# Editing a minibinder against an Actinomyces competence regulator

The target is a regulator of competence-specific genes from Actinomyces, possibly a single domain of the full protein.

Target sequence: MTPMATDSKDERRSADTALVRELLDGLAPLRCRARAMFGAWMIYVDDKPLCIVDNGEVFIKRSTADALFEGIAQLAPPYPGAKDYWLLDGALLRASPDRVRELVAAVADALPEPKRRPAPPASR

Starting design, a 76-residue minibinder: ETEVERLKRKYRRQLEATVAYYSKKVGALVKLAPKNEKMFESMNPAEQEEMVVILRLKLAKAPLTPESIQEVLNAD

The predicted pose of the binder on its target:
């Protein structure tokens, strides 16, 4: 019954997909969506890209709402040398979805409106 | 040698050069796969910034080999 290969690439991807679904479900009624790329996920609220999900980790952009994260999450760069994001524990997401929604909504309100999408480049 | 084989060798050399370049200029990596270049160019600046962050996150976890880099670039 229990799978023996819980660390396989397919299993990690499936776990991340489930985590993204749980995240998006908990963010309702915020206007949110997810976009897959490079085996990870970009998460949007109000068309603003503000979360990255990869390998069970949820990174949230820093903003003027940073004070709300103090004592709840830790700062971590997604890769060595990067600027810090707030790293959210998946357990917090599952235990306190209303709190996570409050945090994410505050970040979305704090981030600037997206600029218009650039015109497509000329065909070549 | 065939035209296909020559193109594969040229592509591999470009990939290897991009691996060596990785720590300094991440934007060049999106050009190694046409779908990624199209995606990147369709994005607004905020999206472009985050796409690069995600790519660098995945590349930092991958072995620096042409095969692993290509696998990251091709992943959905």
């Amino acid at each position: 019954m229990t799978p023996m290969a819980t660390d396989s690439k397919d299993e990690r991807r499936s776990a991340d997909t489930a985590l993204v679904r749980e995240l998006l479900d908990g963010l309702a009624p915020l206007r949110c969506r997810a976009r897959a790329m490079f085996g990870a996920w970009m998460i949007y609220v109000d068309d603003k890209p503000l979360c990255i999900v990869d390998n069970g980790e949820v990174f949230i952009k820093r903003s003027t709402a940073d004070a709300l994260f103090e004592g709840i999450a830790q700062l971590a760069p997604p890769y060595p040398g990067a600027k810090d994001y707030w790293l959210l524990d998946g357990a917090l997401l599952r235990a306190s979805p209303d709190r996570v929604r409050e945090l994410v909504a505050a970040v979305a309100d704090a981030l600037p409106e997206p600029k218009r999408r650039p015109a497509p480049p000329a065909s070549r | 040698e065939t035209e296909v084989e020559r193109l594969k060798r040229k592509y591999r050399r470009q990939l290897e050069a991009t691996v060596a370049y990785y720590s300094k200029k991440v934007g060049a990596l999106v050009k190694l796969a046409p779908k990624n270049e199209k995606m990147f160019e369709s994005m607004n600046p905020a999206e472009q910034e985050e796409m690069v962050v995600i790519l660098r996150l995945k590349l930092a976890k991958a072995p620096l080999t042409p095969e692993s880099i290509q696998e990251v670039l091709n992943a959905d």

The site spans target strands carrying M37, M42, P49 and I52, and loops carrying F38, P78 and Y79. Charged target residues, including R35, D54, K61 and K83, border this largely hydrophobic surface. The binder lays helix 3 across it, with further contacts from helix 2, helix 4 and the C-terminus. All structures and outcomes here are computed, and none rests on a binding measurement.

1. P45E/V53E/L57V edits helix 3 of the starting design, where P45 touches target K115, V53 touches target I52, P78 and Y85, and L57 touches target D54 and P78. The variant is expected to reduce affinity, so the start remains the working design. E45 has no steady partner, E53 keeps only target Y85, and V57 lies against target P78 and Y79. Salt bridges from binder E49 and E50 to target K83 and K61 also disappear. These losses may add up, but no single edit can be blamed.

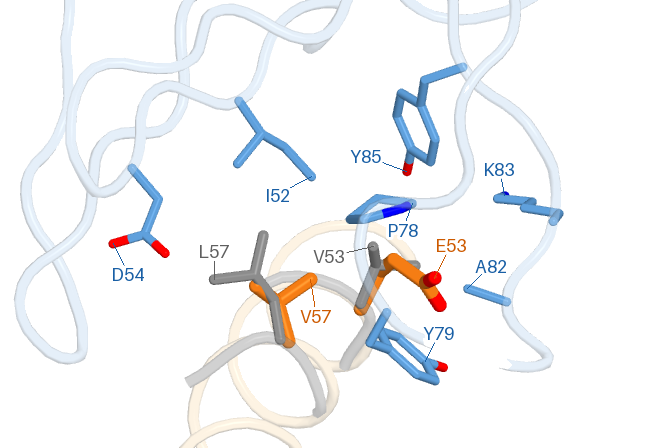
V53E and L57V near target I52, D54, P78, Y79 and Y85, with old side chains gray, new ones orange and target residues blue. These views use one predicted model apiece and draw its polar contacts as dashes; a bond that most other predictions lack is treated as absent in the text.

2. R56L replaces a helix 3 arginine that rests on target Y79. Predicted binding is about the same, and the edit is not kept. Leucine still meets that ring, while binder V19 gains contact with it and binder M39 reaches target R35. Nonpolar contact seems to suffice at position 56, with no need for the charge.

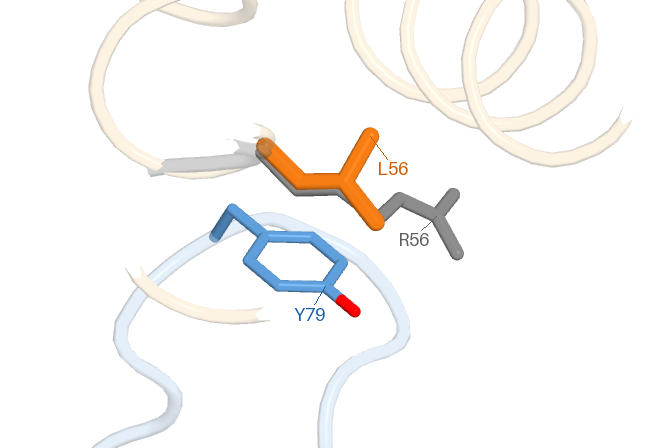
R56L beside target Y79.

3. K58L changes a helix 3 lysine that lies against target F38 and forms a salt bridge with target D54. By the model, this variant is far less likely to bind, and K58 stays. Leucine still touches target F38 but cannot pair with the aspartate. Binder I54 also loses its contact with target F38, and binder A75 its backbone hydrogen bond to it. The charge pair probably helps seat the neighboring interface.

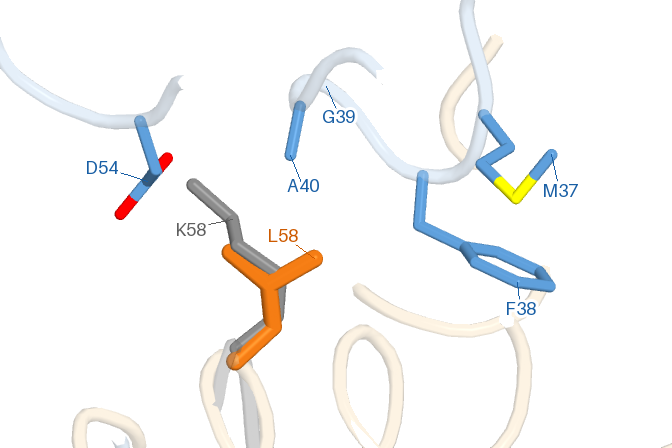
K58L with target M37, F38, G39, A40 and D54.

4. L73I alters a helix 4 leucine that only grazes target F38. Expected affinity hardly moves, and the working design is unchanged. Isoleucine is just as peripheral, which likely explains the tolerance. A new contact between binder M39 and target R35 brings no evident benefit.

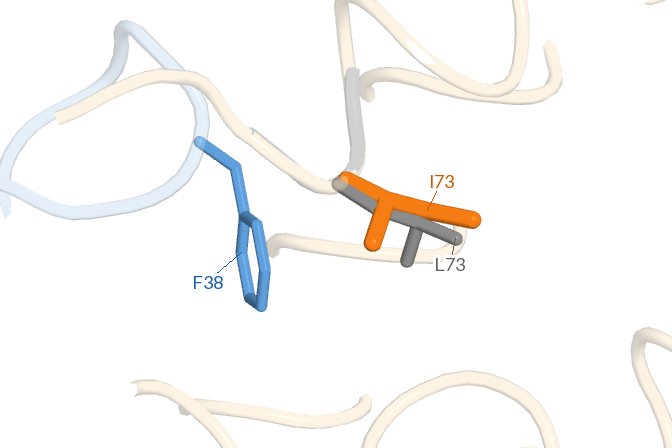
L73I near target F38.

5. S42N/E49N/M51I spans helices 2 and 3. S42 brushes target R35 and R117, E49 pairs with target K83, and M51 sits against target M37 and F38. The combination is predicted to impair binding and is dropped. I51 keeps the methionine's partners, N42 only skims target R117, and N49 has no steady contact. Binder E47 loses its salt bridge to target R35, although binder E50 and K58 gain contacts with target M42 and G39. Weaker charge pairing is a possible cause, but the edits are not separated.

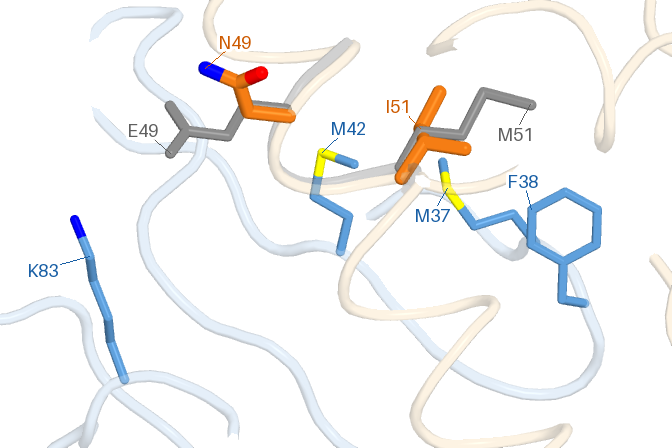
M51I and E49N with target M37, F38, M42 and K83.

6. E50V replaces a helix 3 glutamate that touches target P49, forms a salt bridge with target K61 and hydrogen bonds to target Y85. A large drop in affinity is expected, and E50 is retained. The binder can no longer be placed reliably, so its new contacts are unknown. Valine probably fails on both chemistry and reach, since it cannot make the polar bonds and is too short to offer much packing instead. Its β-branched shape also suits helices poorly.

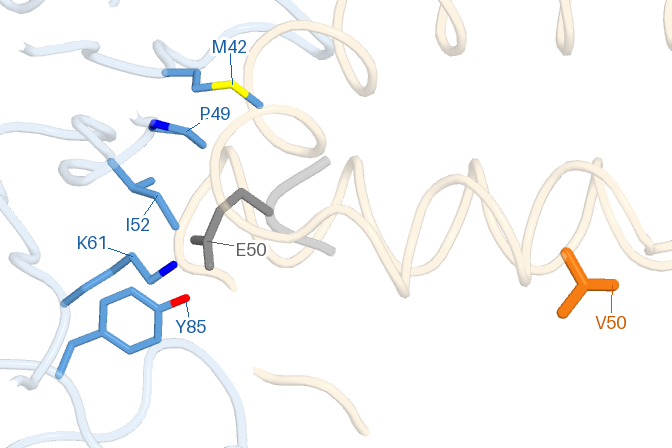
E50V laid onto the earlier design's pose, with target M42, P49, I52, K61 and Y85.

7. L55W enlarges a helix 3 residue that leans on target F38. The edit is predicted to improve binding, and this variant becomes the working design. Tryptophan keeps the same partner, perhaps offering it a broader surface. Elsewhere, binder V4 reaches target K115, binder M39 reaches target F38, and binder E49 pairs with target K61. Binder E47 lets go of target R35 and P49, and binder K58 of target F38, so the gain may reflect a wider resettling.

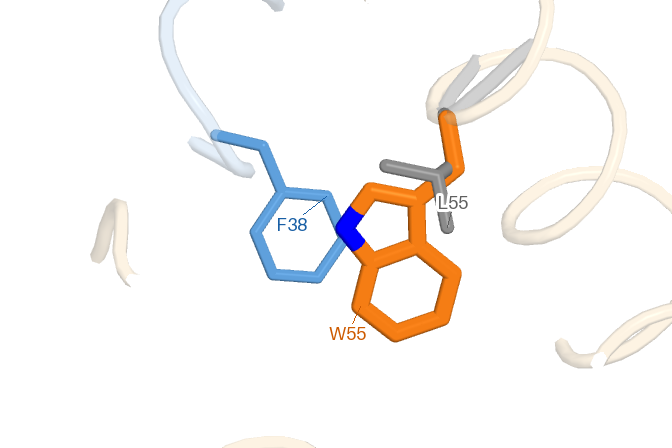
L55W beside target F38.

8. In N36H/E50M/K58R, the old N36 of helix 2 touches target F38, E50 bonds to target K61 and Y85, and K58 touches target G39 and pairs with target D54. The model makes this variant far less likely to bind, and it is set aside. No dependable binding geometry emerges. Losing the glutamate's bonds may contribute, but its effect cannot be told apart from those of the accompanying edits.

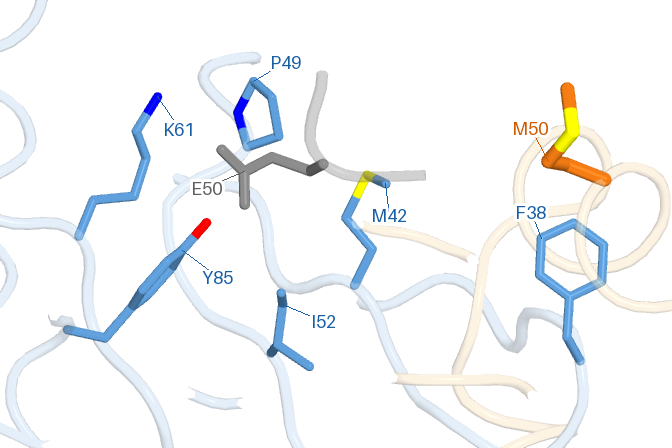
E50M superimposed on the earlier design's pose, near target F38, M42, P49, I52, K61 and Y85.

9. A33S/N36H/W55L changes a loop alanine with no steady target contact, along with N36 and W55, which both touch target F38. It is expected to enhance affinity and becomes the working design, with leucine back at position 55. H36 and L55 both meet target F38, now joined by binder L32, while S33 stays off the target. Binder E47 regains target R35 and P49, whereas binder M39, M43 and E49 lose contacts with target F38, R35 and K61, respectively. The edits at 33 and 36 may settle the loop around the target phenylalanine, though neither is tested alone.

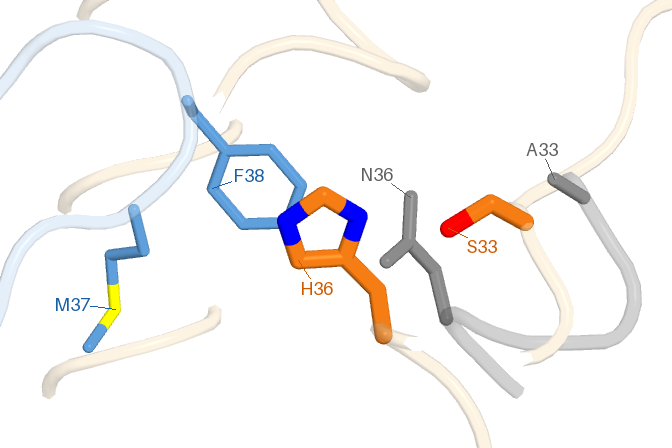
N36H and A33S with target M37 and F38.

10. E50M/L55R/K61Y edits helix 3, where E50 bonds to target K61 and Y85, L55 touches target F38, and the binder's own K61 pairs with target D54. Predicted binding is severely impaired, and the working design stands. With no trustworthy placement, the cause is uncertain. Removing salt bridges while putting a charge beside an aromatic contact may be too much at once.

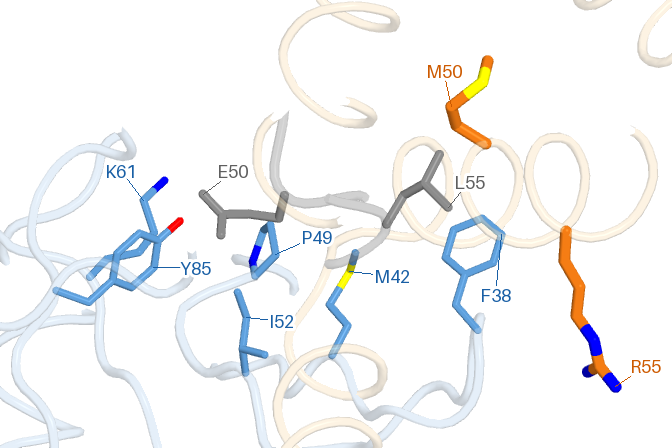
E50M and L55R laid onto the earlier design's pose, with target F38, M42, P49, I52, K61 and Y85.

11. L29D/E50M/K58R changes a loop leucine with no steady partner, the glutamate bonded to target K61 and Y85, and the lysine lying along target F38, G39, A40 and D54. Expected affinity is about level, and the edits are not carried forward. M50 nestles among target M42, P49, L50, I52 and K61, suggesting that a long nonpolar chain can trade polar bonds for packing. R58 keeps the salt bridge to target D54 and hydrogen bonds to the backbone of target F38, but approaches the like charge of target R12. E50M and K58R also appear in variant 8, so their effect seems to depend on the surrounding sequence.

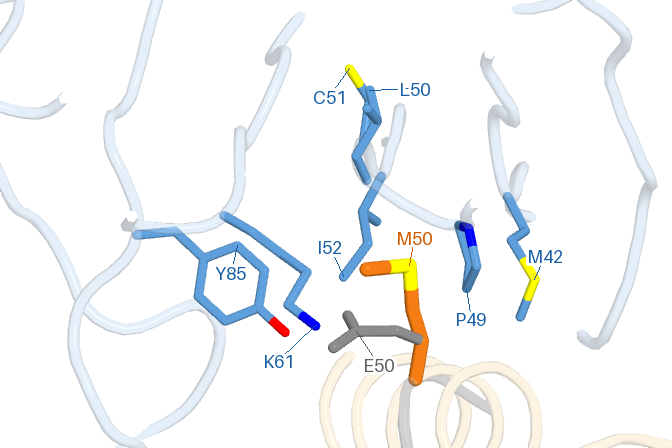
E50M among target M42, P49, L50, I52, K61 and Y85.

12. V53E puts a charge where valine touches target I52, P78 and Y85. The variant is about as likely to bind, by the model, and V53 stays. E53 instead hydrogen bonds to target Y79 and touches target K83. Binder E50 gains a salt bridge to that lysine, while binder R56 loses its hydrogen bond to that tyrosine. New polar contacts apparently offset the lost packing, so V53E alone is unlikely to explain variant 1.

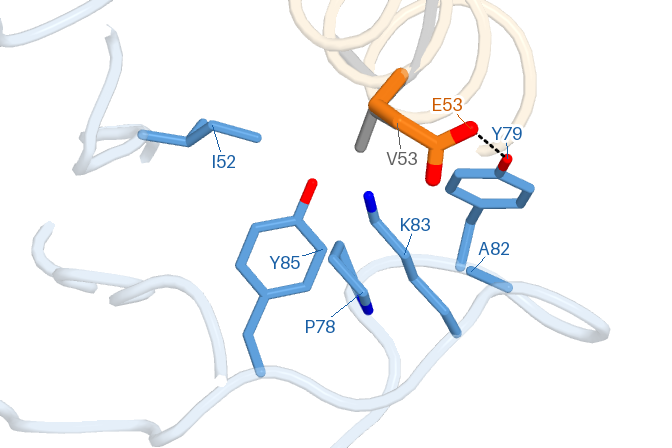
V53E with target I52, P78, Y79, K83 and Y85.

13. L57Q makes a polar residue of the leucine touching target D54 and P78. No real change in binding is predicted, and the edit is left out. Glutamine keeps only the contact with target P78, which suggests that packing against the aspartate matters little here.

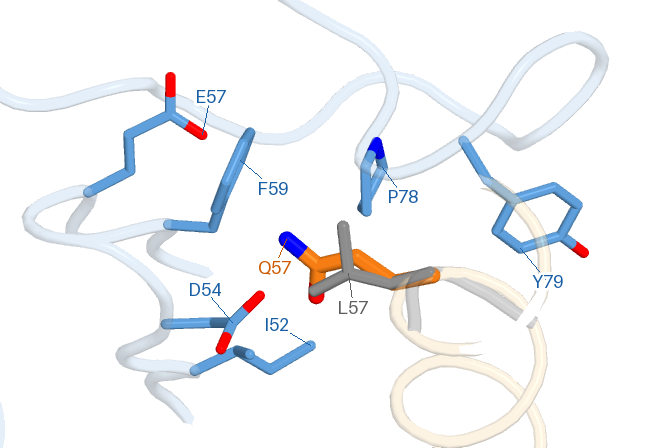
L57Q near target I52, D54, F59, P78 and Y79.

14. E47P/L57W/E71D spans helices 3 and 4. E47 pairs with target R35 and hydrogen bonds to target Y44, L57 touches target D54 and P78, and E71 pairs with target K9. Together the edits are expected to reduce affinity, and none is kept. P47 touches target Y44 and P49 without the polar bonds, and the shorter D71 has no steady partner. W57 hydrogen bonds to target D54 and meets target F59 and P78, while binder V53 loses target I52. Lost salt bridges, proline's backbone constraints or tryptophan's bulk could each contribute.

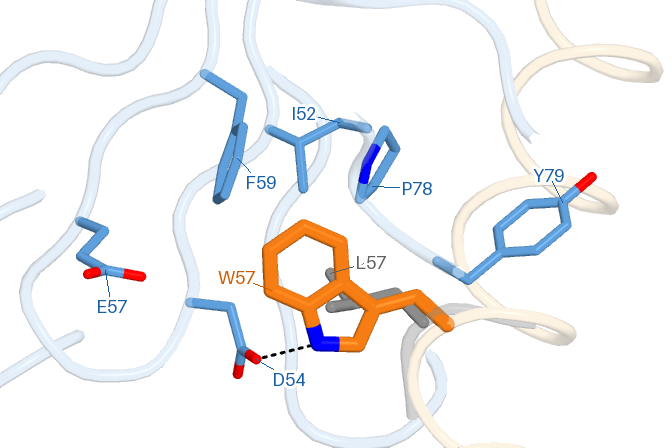
L57W near target I52, D54, F59, P78 and Y79.

15. H36F/E50K/R56V replaces the histidine on target F38, the glutamate bonded to target K61 and Y85, and the arginine hydrogen bonded to target Y79. Modelled affinity falls sharply, leaving the working design as it is. The complex is too uncertain for contacts to be read. Repulsion between binder K50 and target K61 is a plausible cause, though the charge reversal is not isolated.

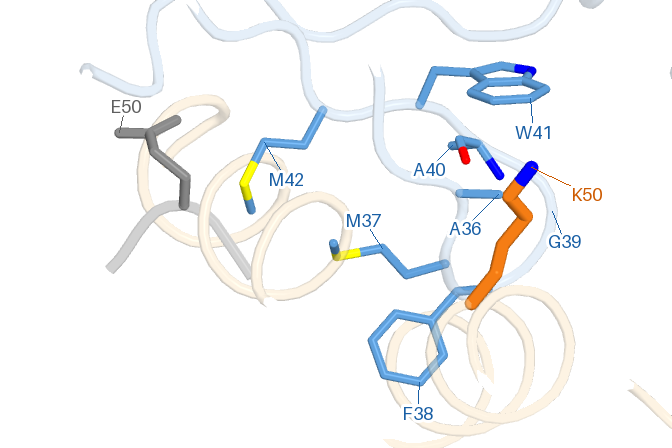
E50K laid onto the earlier design's pose, with target residues A36 through M42.

16. L32E changes the loop leucine that rests against target F38. This single edit is predicted to impair binding greatly, and L32 is retained. Glutamate makes no steady target contact, and binder V4 loses target K115. The leucine probably supplies a hydrophobic cover for the phenylalanine ring that a carboxylate, which favors water, cannot provide.

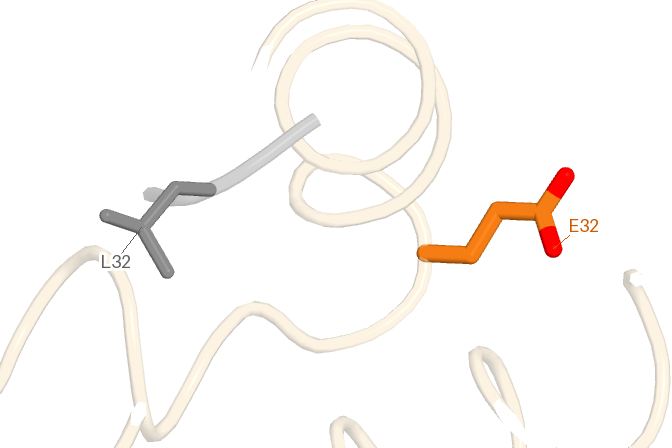
L32E with the old binder laid onto the new pose and no target residue close enough to be drawn.

17. Y21E/E50M/N74D alters Y21 in helix 1 and N74 in helix 4, neither in steady contact with the target, and E50, which bonds to target K61 and Y85. Predicted binding is essentially unchanged, and the variant is not adopted. M50 again contacts target M42, P49, L50, I52 and K61, while the new acidic residues find no partner. As in variant 11, broader packing seems to compensate for the lost bonds.

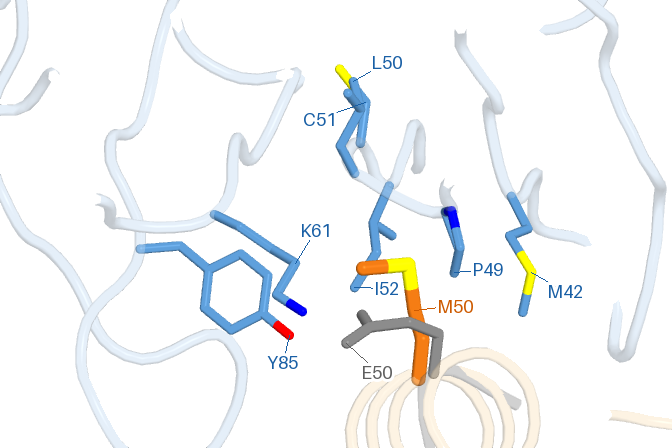
E50M with target M42, P49, L50, C51, I52, K61 and Y85.

18. S42M lengthens a helix 2 serine that just brushes target R35. The model finds binding about equally likely, so S42 stays. Methionine makes no lasting target contact, consistent with a position at the fringe of the interface.

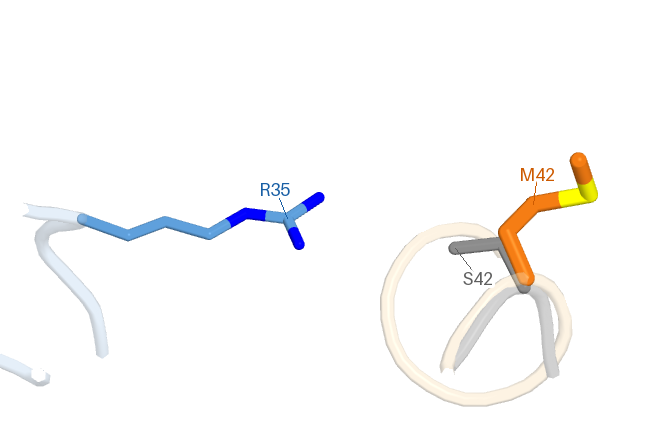
S42M near target R35.

19. In H36Y/L57M/K58R, the old H36 touches target F38, L57 touches target D54 and P78, and K58 runs along target F38, G39 and A40 and pairs with target D54. The variant is expected to reduce affinity greatly and is discarded. Y36 adds target M37 and M57 adds target I52, while R58 keeps the salt bridge but again nears target R12. Binder V30 now meets target F38, but binder L32, M39 and V4 lose target F38, M37 and K115, respectively. Since variant 11 tolerates the same arginine contacts, displacement of L32 by the larger tyrosine is one possible explanation, though no edit is isolated.

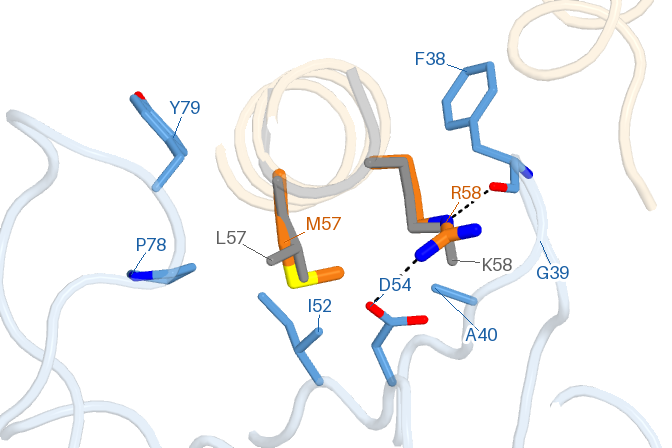
K58R and L57M with target F38, G39, A40, I52, D54 and P78.

The best design overall is variant 9, which differs from the start by A33S/N36H. It has a confidently modelled interface and is predicted to bind far better than the starting design.

Final sequence: ETEVERLKRKYRRQLEATVAYYSKKVGALVKLSPKHEKMFESMNPAEQEEMVVILRLKLAKAPLTPESIQEVLNAD

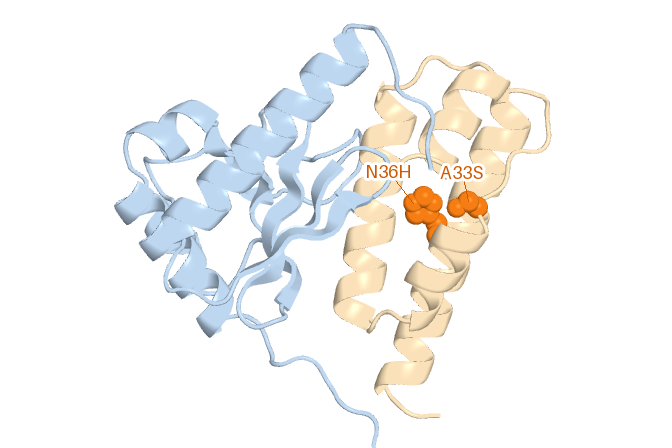
The whole final complex, with the target pale blue, the binder pale orange and side chains that differ from the start as orange spheres.

The predictions favor a binder that surrounds target F38 with mostly nonpolar side chains. Binder L32, H36, M51, I54 and L55 gather around it, while the backbone of binder A75 and D76 hydrogen bonds to the same target loop. Leucine is strongly favored over glutamate at binder position 32, and S33 and H36 are supported as a pair.

Along helix 3, the predictions favor a positive residue at 58 facing target D54, with lysine the safer choice, and glutamate at 50 facing target K61 and Y85. Methionine can stand in at 50 in some sequences, without predicted gain. The salt bridges of binder E47, E49, K61 and E71 look worth keeping, though the evidence comes only from combined edits. Binder positions 42, 53, 56, 57 and 73 each tolerate the single edit tried. The changes to avoid, by the model, are an acid at 32, a nonpolar residue at 58, and a short branched residue or, probably, a positive charge at 50.